Q: The target is a CHASE2 domain-containing protein from Cyanobacteriota, possibly just one domain of it: MPNPNQRLIRTLALGWIAFGALGLGFRQLLSGPTVTVIIDRSYCDPAQWRQLADQYAALYAQQTQRQLTIEQVIYVSDLGAIVPNAVPSPDEVRSLNPSGLSDPAEIQQATAANPGATVLLCGQ

The starting binder is an antibody Fv: VH: QVQLVQSGAEVKKPGASVKVSCKASGYTFTDYYIHWVRQAPGQGLEWMGYINPDDGVTNYHQNFKDRVTMTRDTSISTAYMELSRLRSDDTAVYYCARMPSPYYRDDPESPWGQGTTVTVSS VL: DIVMSQSPSSLSASVGDRVTITCKSSQSLTSVYYGKEFLAWYQQKPGKSPKLLIYWGDKRESGVPDRFSGSGSGTDFTLTISSLQPEDFATYYCQQLYSKFTFGQGTKLEIK

Co-folded model of the target and the binder:
Amino acid sequence: MPNPNQRLIRTLALGWIAFGALGLGFRQLLSGPTVTVIIDRSYCDPAQWRQLADQYAALYAQQTQRQLTIEQVIYVSDLGAIVPNAVPSPDEVRSLNPSGLSDPAEIQQATAANPGATVLLCGQ
Amino acid sequence: QVQLVQSGAEVKKPGASVKVSCKASGYTFTDYYIHWVRQAPGQGLEWMGYINPDDGVTNYHQNFKDRVTMTRDTSISTAYMELSRLRSDDTAVYYCARMPSPYYRDDPESPWGQGTTVTVSS
Amino acid sequence: DIVMSQSPSSLSASVGDRVTITCKSSQSLTSVYYGKEFLAWYQQKPGKSPKLLIYWGDKRESGVPDRFSGSGSGTDFTLTISSLQPEDFATYYCQQLYSKFTFGQGTKLEIK
């Protein structure tokens, strides 16, 4: 049988482990689902790009409101897929100069690698 | 009326370069991509690449990537395609064209230039 | 590259005939994101530049007669000329617009 000091140490250790597990679980409950955002950055006229940027800003605002977490943004066009080092701000997306052609194959490849990703297209 | 008008025929020796011009009229030059396509005698159509006239960004087909340069001069609404280190199998008619895109919300015309014959012979 | 295969390579027909040309791609040209078939058809007469007839699989370009129609989806596409006219004798090309554009090898339509 463990002595009284061993029982105390064991009880305190289990209490701290349970407290840590509850804290981690609570943080998960306070965070919305994670999403990848795929942005078709190929050429479109400025009004259509502003509409796309507004859609991104709305998603970004949901992250601020804890309704989701943007894990990454992937820019796609026929020029390839580019993943910025950090999740871009709405101002960074709005100021981006869209270029390249629409490439459905690149979009399909990015969505296949990222199931459940949100896809933002120009003119949608 | 929307038009693409190309420079005249060229005769070149192997190893030379050729630069074909494509002048756009009847629309805002910077709103639409210019594609380049060639057609060897008796053969089908081969896509070479495009240029975005607004920012000058290009994308070339792998077969031409190391020999082709596409440029533009927005002040005269003109696109250019330069092909270097010419070989006899580069003998073809070279076209500039606009092509369909999901971003062109209006149902725009997709005109082709009249073609520029480039003959490469020793 | 996406390979585009046309059939037949050549065809003889008479004025008034119904003509069908097929085009097969090595992969699907359907984009669920754009809701479109990324396929176009062109007509080319000798000594002339190609002329766009059909885009997005089935949409007729402005000024193209309604005897020209496109159909199909995925990998299999068809251009139909419902009643052949004398001015329709030409070479026809399909083109994929899905990735790094490629053309079919062409179908030459000749007078019988």

Where does it sit?

A: Mostly over the target's loops. H: and L: mark the antibody's heavy and light chains, target residues have no prefix, and numbering is sequential along each chain. The heavy chain meets Tyr43, Asp78 and Ser99 through Ser102, while the light chain covers the helix bearing Pro104 and Ile107. Both reach Asp40 and Leu101. However plausible, all structures and binding effects here are computed, not measured.

Q: What does H:H35F do?

A: Predicted affinity falls sharply. H:His35 only grazes Leu101, and with phenylalanine there the antibody has no reliable pose. The larger, nonpolar ring may fit poorly, but so slight a contact doesn't explain the loss.

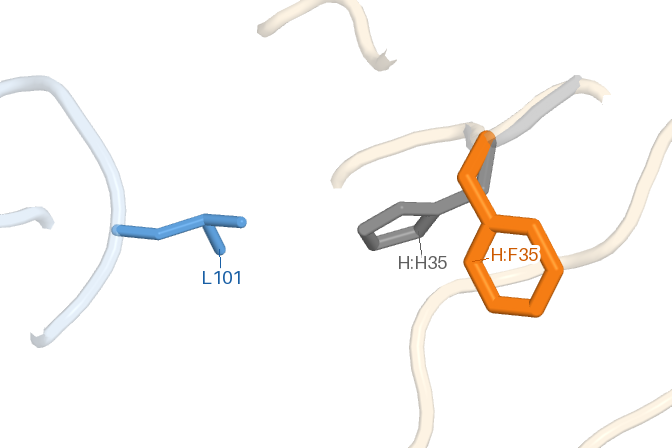
H:H35F is overlaid on the earlier pose near Leu101, with the old side chain gray, the new one orange and the target blue. These views use one predicted model apiece and draw its polar contacts as dashes; the text follows the consensus of the predictions, so the two can differ.

Q: And H:Y50G with H:Y103F?

A: This mutant is predicted to be very damaging. H:Tyr50 hydrogen-bonds to Asp78 and the Leu101 backbone, while H:Tyr103 bonds to Asp40 and rests against Cys44 and Cys122. Glycine removes a whole side chain and phenylalanine a hydroxyl, and no convincing complex emerges. Either loss could be responsible.

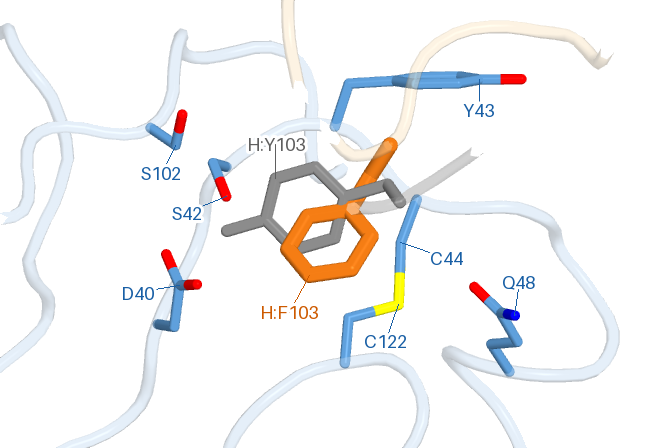
H:Y103F is shown with target residues including Asp40, Cys44, Ser102 and Cys122.

Q: What about H:Y33I?

A: The swap is predicted to be helpful, and this mutant replaces the start as the running best. In CDR-H1, tyrosine lies against Tyr43, Gly100 and Leu101 and bonds to the Gly100 backbone. Isoleucine keeps only the nonpolar contact with Leu101, but the H:Thr30 backbone gains a hydrogen bond to Tyr43. A smaller side chain may let the loop settle closer.

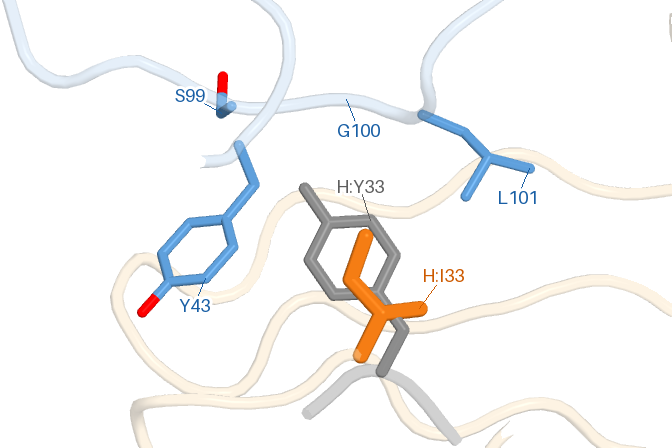
H:Y33I appears beside Tyr43, Ser99, Gly100 and Leu101.

Q: On that background, how do H:T30Y and H:Y50H fare?

A: Predicted affinity falls steeply, and the pose becomes uncertain. H:Thr30 reaches Tyr43 through its backbone, which tyrosine could in principle also do. Histidine, shorter than H:Tyr50, may fail to bridge Asp78 and Leu101, though the two swaps aren't separated.

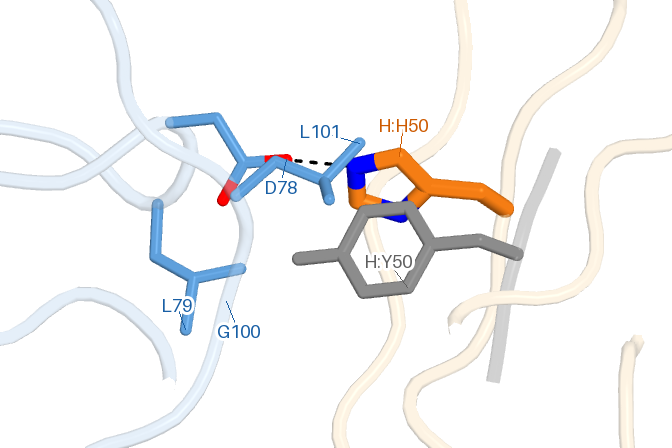
H:Y50H is drawn with Asp78, Leu79, Gly100 and Leu101.

Q: Suppose H:I33T is paired with H:Y50S?

A: Together they are predicted to be very harmful. H:Ile33 and H:Tyr50 both press against Leu101, and the mutant has no dependable placement. Two small polar side chains probably leave that leucine poorly covered, and serine's hydroxyl lacks tyrosine's reach toward Asp78.

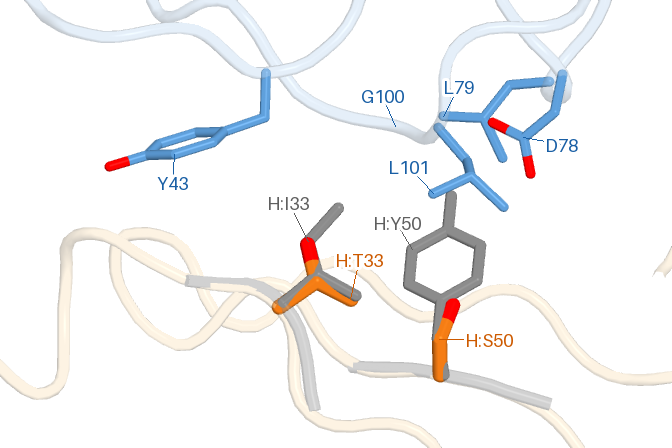
H:Y50S and H:I33T are laid onto the earlier pose near Tyr43, Asp78 and Leu101.

Q: What happens with L:Y34T?

A: A large fall in predicted affinity follows. L:Tyr34, in CDR-L1, hydrogen-bonds to Asp40 while its ring lies against Pro104, Ile107 and Leu121. Threonine yields no trustworthy pose. It also has a hydroxyl, but is probably too short to fill that nonpolar patch and reach the carboxylate.

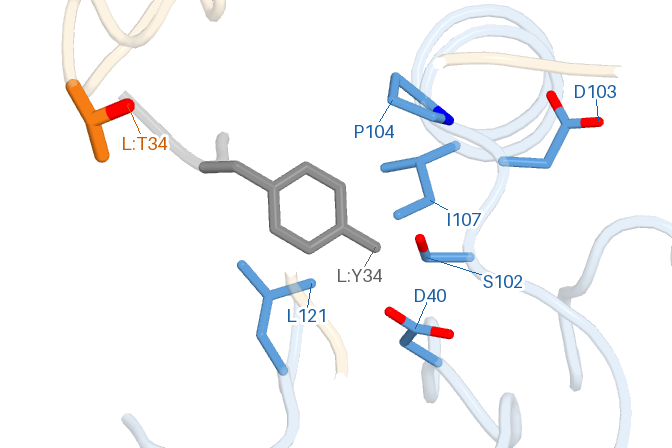
L:Y34T is superimposed on the earlier pose beside Asp40, Pro104, Ile107 and Leu121.

Q: And L:S31F plus L:Y98L?

A: The pair is predicted to be severely damaging. Both original residues touch Pro104, and L:Tyr98 also meets Ala105 and bonds to Gln108. The mutant can't be placed with confidence. Phenylalanine might crowd the helix, and leucine offers neither a flat ring nor a hydroxyl.

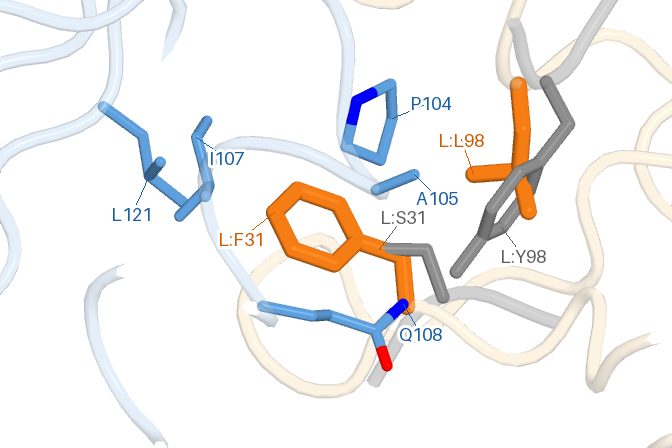
L:Y98L and L:S31F are shown around Pro104, Ala105, Ile107 and Gln108.

Q: What if two tyrosines become phenylalanine, H:Y50F and L:Y33F?

A: Predicted affinity falls far below that of the running best. The rings remain, but the hydroxyls go: H:Tyr50 bonds to Asp78 and Leu101, and L:Tyr33 to Thr111. No clear pose results, suggesting that at least one hydroxyl matters.

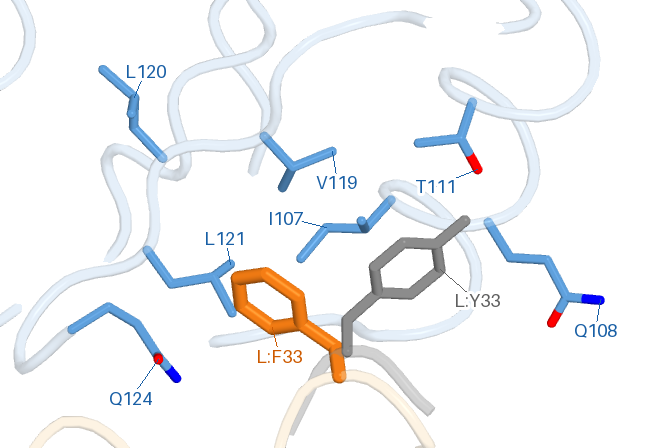
L:Y33F is set on the earlier pose near Ile107, Thr111 and Val119.

Q: How about H:T58N with L:S99D?

A: This mutant is predicted to be harmful, though less drastically. Either residue at H:58 only brushes Leu79. L:Ser99 hydrogen-bonds to Asp103, whereas aspartate touches Ala105 and puts a negative charge beside Asp103. Repulsion is the likely cost, although that swap isn't isolated.

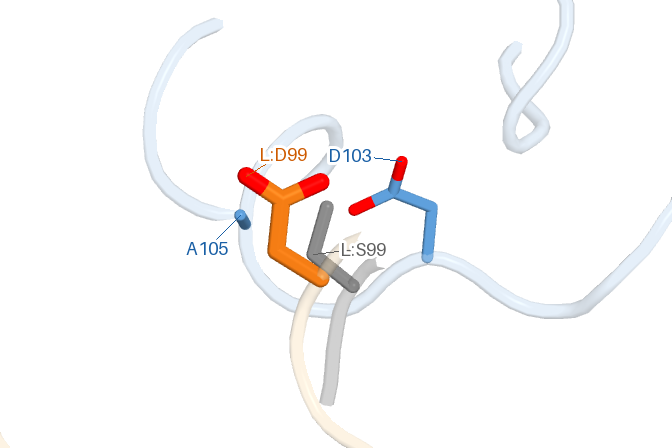
L:S99D is pictured with Asp103 and Ala105.

Q: What do L:Y33V and L:F101Y do together?

A: Predicted affinity rises, and both swaps join the running best. L:Val33 gives up the bond to Thr111 and nestles against Ile107 and Leu121, nonpolar partners that suit it. L:Tyr101 touches Leu101 as phenylalanine does. Elsewhere, H:Tyr103 gains contact with Leu121 and L:Tyr34 with Ser102. The fit may be snugger, but neither swap alone can take the credit.

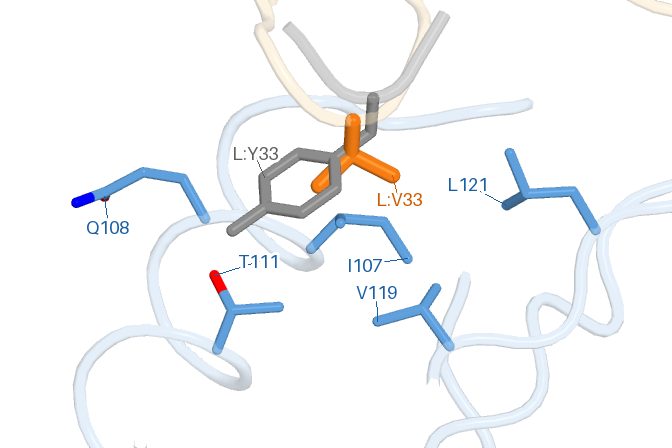
L:Y33V is shown near Ile107, Thr111, Val119 and Leu121.

Q: And L:Y98K with L:S99T?

A: They are predicted to be highly damaging. In the running best, L:Tyr98 covers Pro104 and Ala105, while L:Ser99 now only skims Asp103 and Ala105. The mutant's pose is unresolved. A flexible, charged lysine is plausibly a poor substitute for the ring, though threonine may contribute.

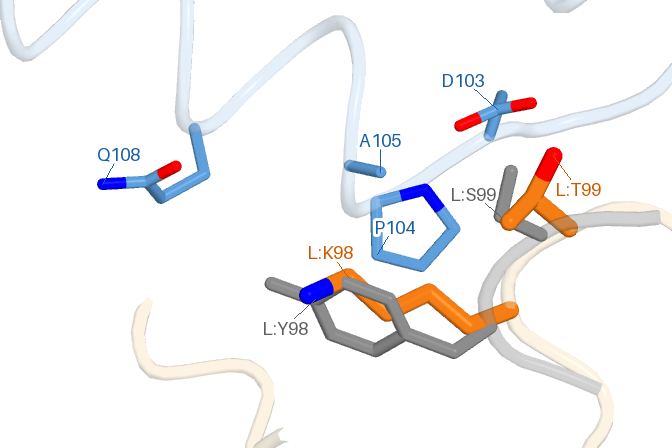
L:Y98K and L:S99T are overlaid on the earlier pose by Asp103, Pro104, Ala105 and Gln108.

Q: What comes of H:P108F and L:E37N?

A: The combination is predicted to be advantageous and becomes the running best. Neither position has a consistent target contact before or after. However, H:Tyr103 gains hydrogen bonds from its backbone to Gln48 and to the backbone of Cys122. An indirect effect on loop shape is possible, but the contacts don't reveal which swap acts.

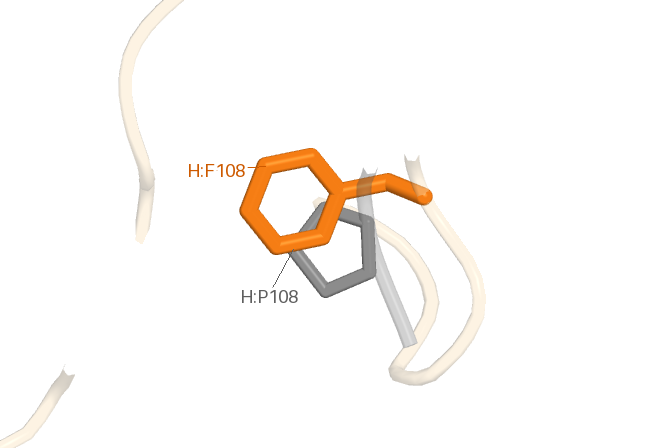
H:P108F is shown with no target residue near enough to draw.

Q: How does H:P102I with L:L97D compare?

A: Predicted affinity falls a long way. H:102 still meets Ser102, and L:97 still grazes Pro104. L:Tyr98 gains a backbone bond to Ala105, but the running best's bonds from H:Tyr103 to Gln48 and L:Ser99 to Asp103 disappear, as does H:His35 packing against Leu101. Losing proline's rigidity or adding a charge may disturb the neighboring loops.

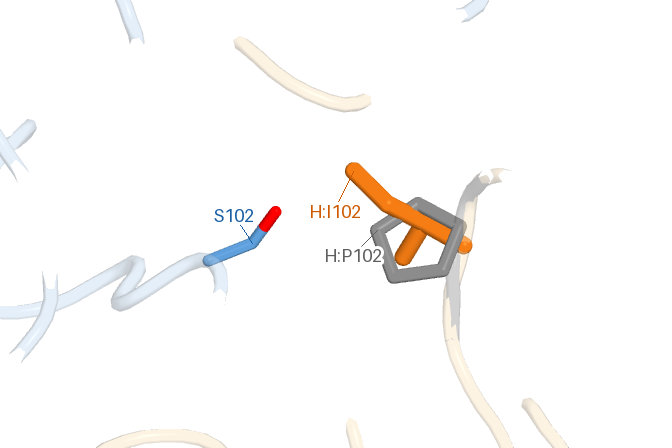
H:P102I appears next to Ser102.

Q: And H:D55T?

A: It is predicted to be very harmful. H:Asp55, in CDR-H2, hydrogen-bonds to the target's Ser99. Threonine bonds to Asp78 instead, and the antibody shifts. H:Asn52 also picks up Asp78, while H:Tyr50 trades it for Asp103, H:Thr30 loses Tyr43 and H:His35 loses Leu101. The aspartate seems to hold the loop in register, and the new bonds apparently don't compensate.

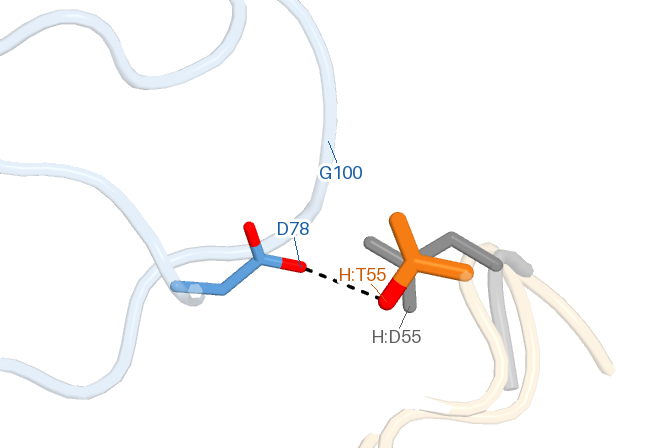
H:D55T is shown near Asp78 and Gly100, with the old binder laid onto the new pose.

Q: Which design comes out best overall?

A: The one carrying H:Y33I, H:P108F, L:Y33V, L:E37N and L:F101Y. Its predicted affinity is far above the start's, and its interface is modelled with confidence: VH: QVQLVQSGAEVKKPGASVKVSCKASGYTFTDYIIHWVRQAPGQGLEWMGYINPDDGVTNYHQNFKDRVTMTRDTSISTAYMELSRLRSDDTAVYYCARMPSPYYRDDFESPWGQGTTVTVSS VL: DIVMSQSPSSLSASVGDRVTITCKSSQSLTSVVYGKNFLAWYQQKPGKSPKLLIYWGDKRESGVPDRFSGSGSGTDFTLTISSLQPEDFATYYCQQLYSKYTFGQGTKLEIK

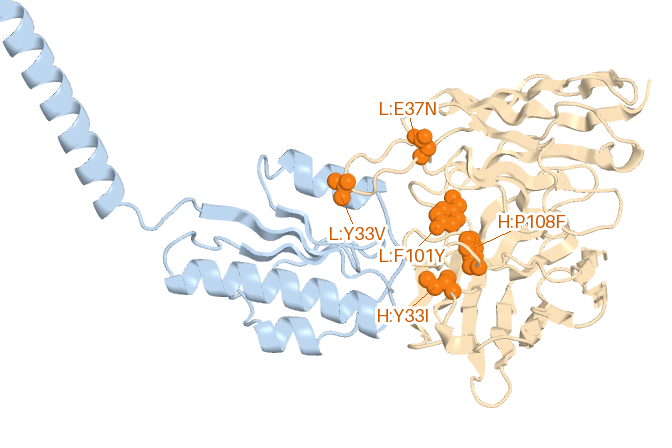
The whole complex shows the target in pale blue and the binder in pale orange, with side chains that differ from the start as orange spheres.

Q: So what does this target want from a binder?

A: The predictions favor tyrosines that both pack and hydrogen-bond to its aspartates: L:Tyr34 and H:Tyr103 at Asp40, and H:Tyr50 at Asp78. Of these, only L:Tyr34 is swapped alone, but every mutant lacking H:Tyr50 fares far worse. They also favor keeping H:Asp55 opposite Ser99, H:His35 and an aromatic L:101 beside Leu101, and L:Tyr98 and a small L:Ser31 around Pro104.

Compact, branched nonpolar side chains suit H:33 and apparently L:33, and positions outside the interface may help indirectly. The predictions argue against shortening the central tyrosines or removing their hydroxyls, placing negative charge beside Asp103, and making swaps that pull CDR-H2 or CDR-H3 away from their hydrogen-bond partners.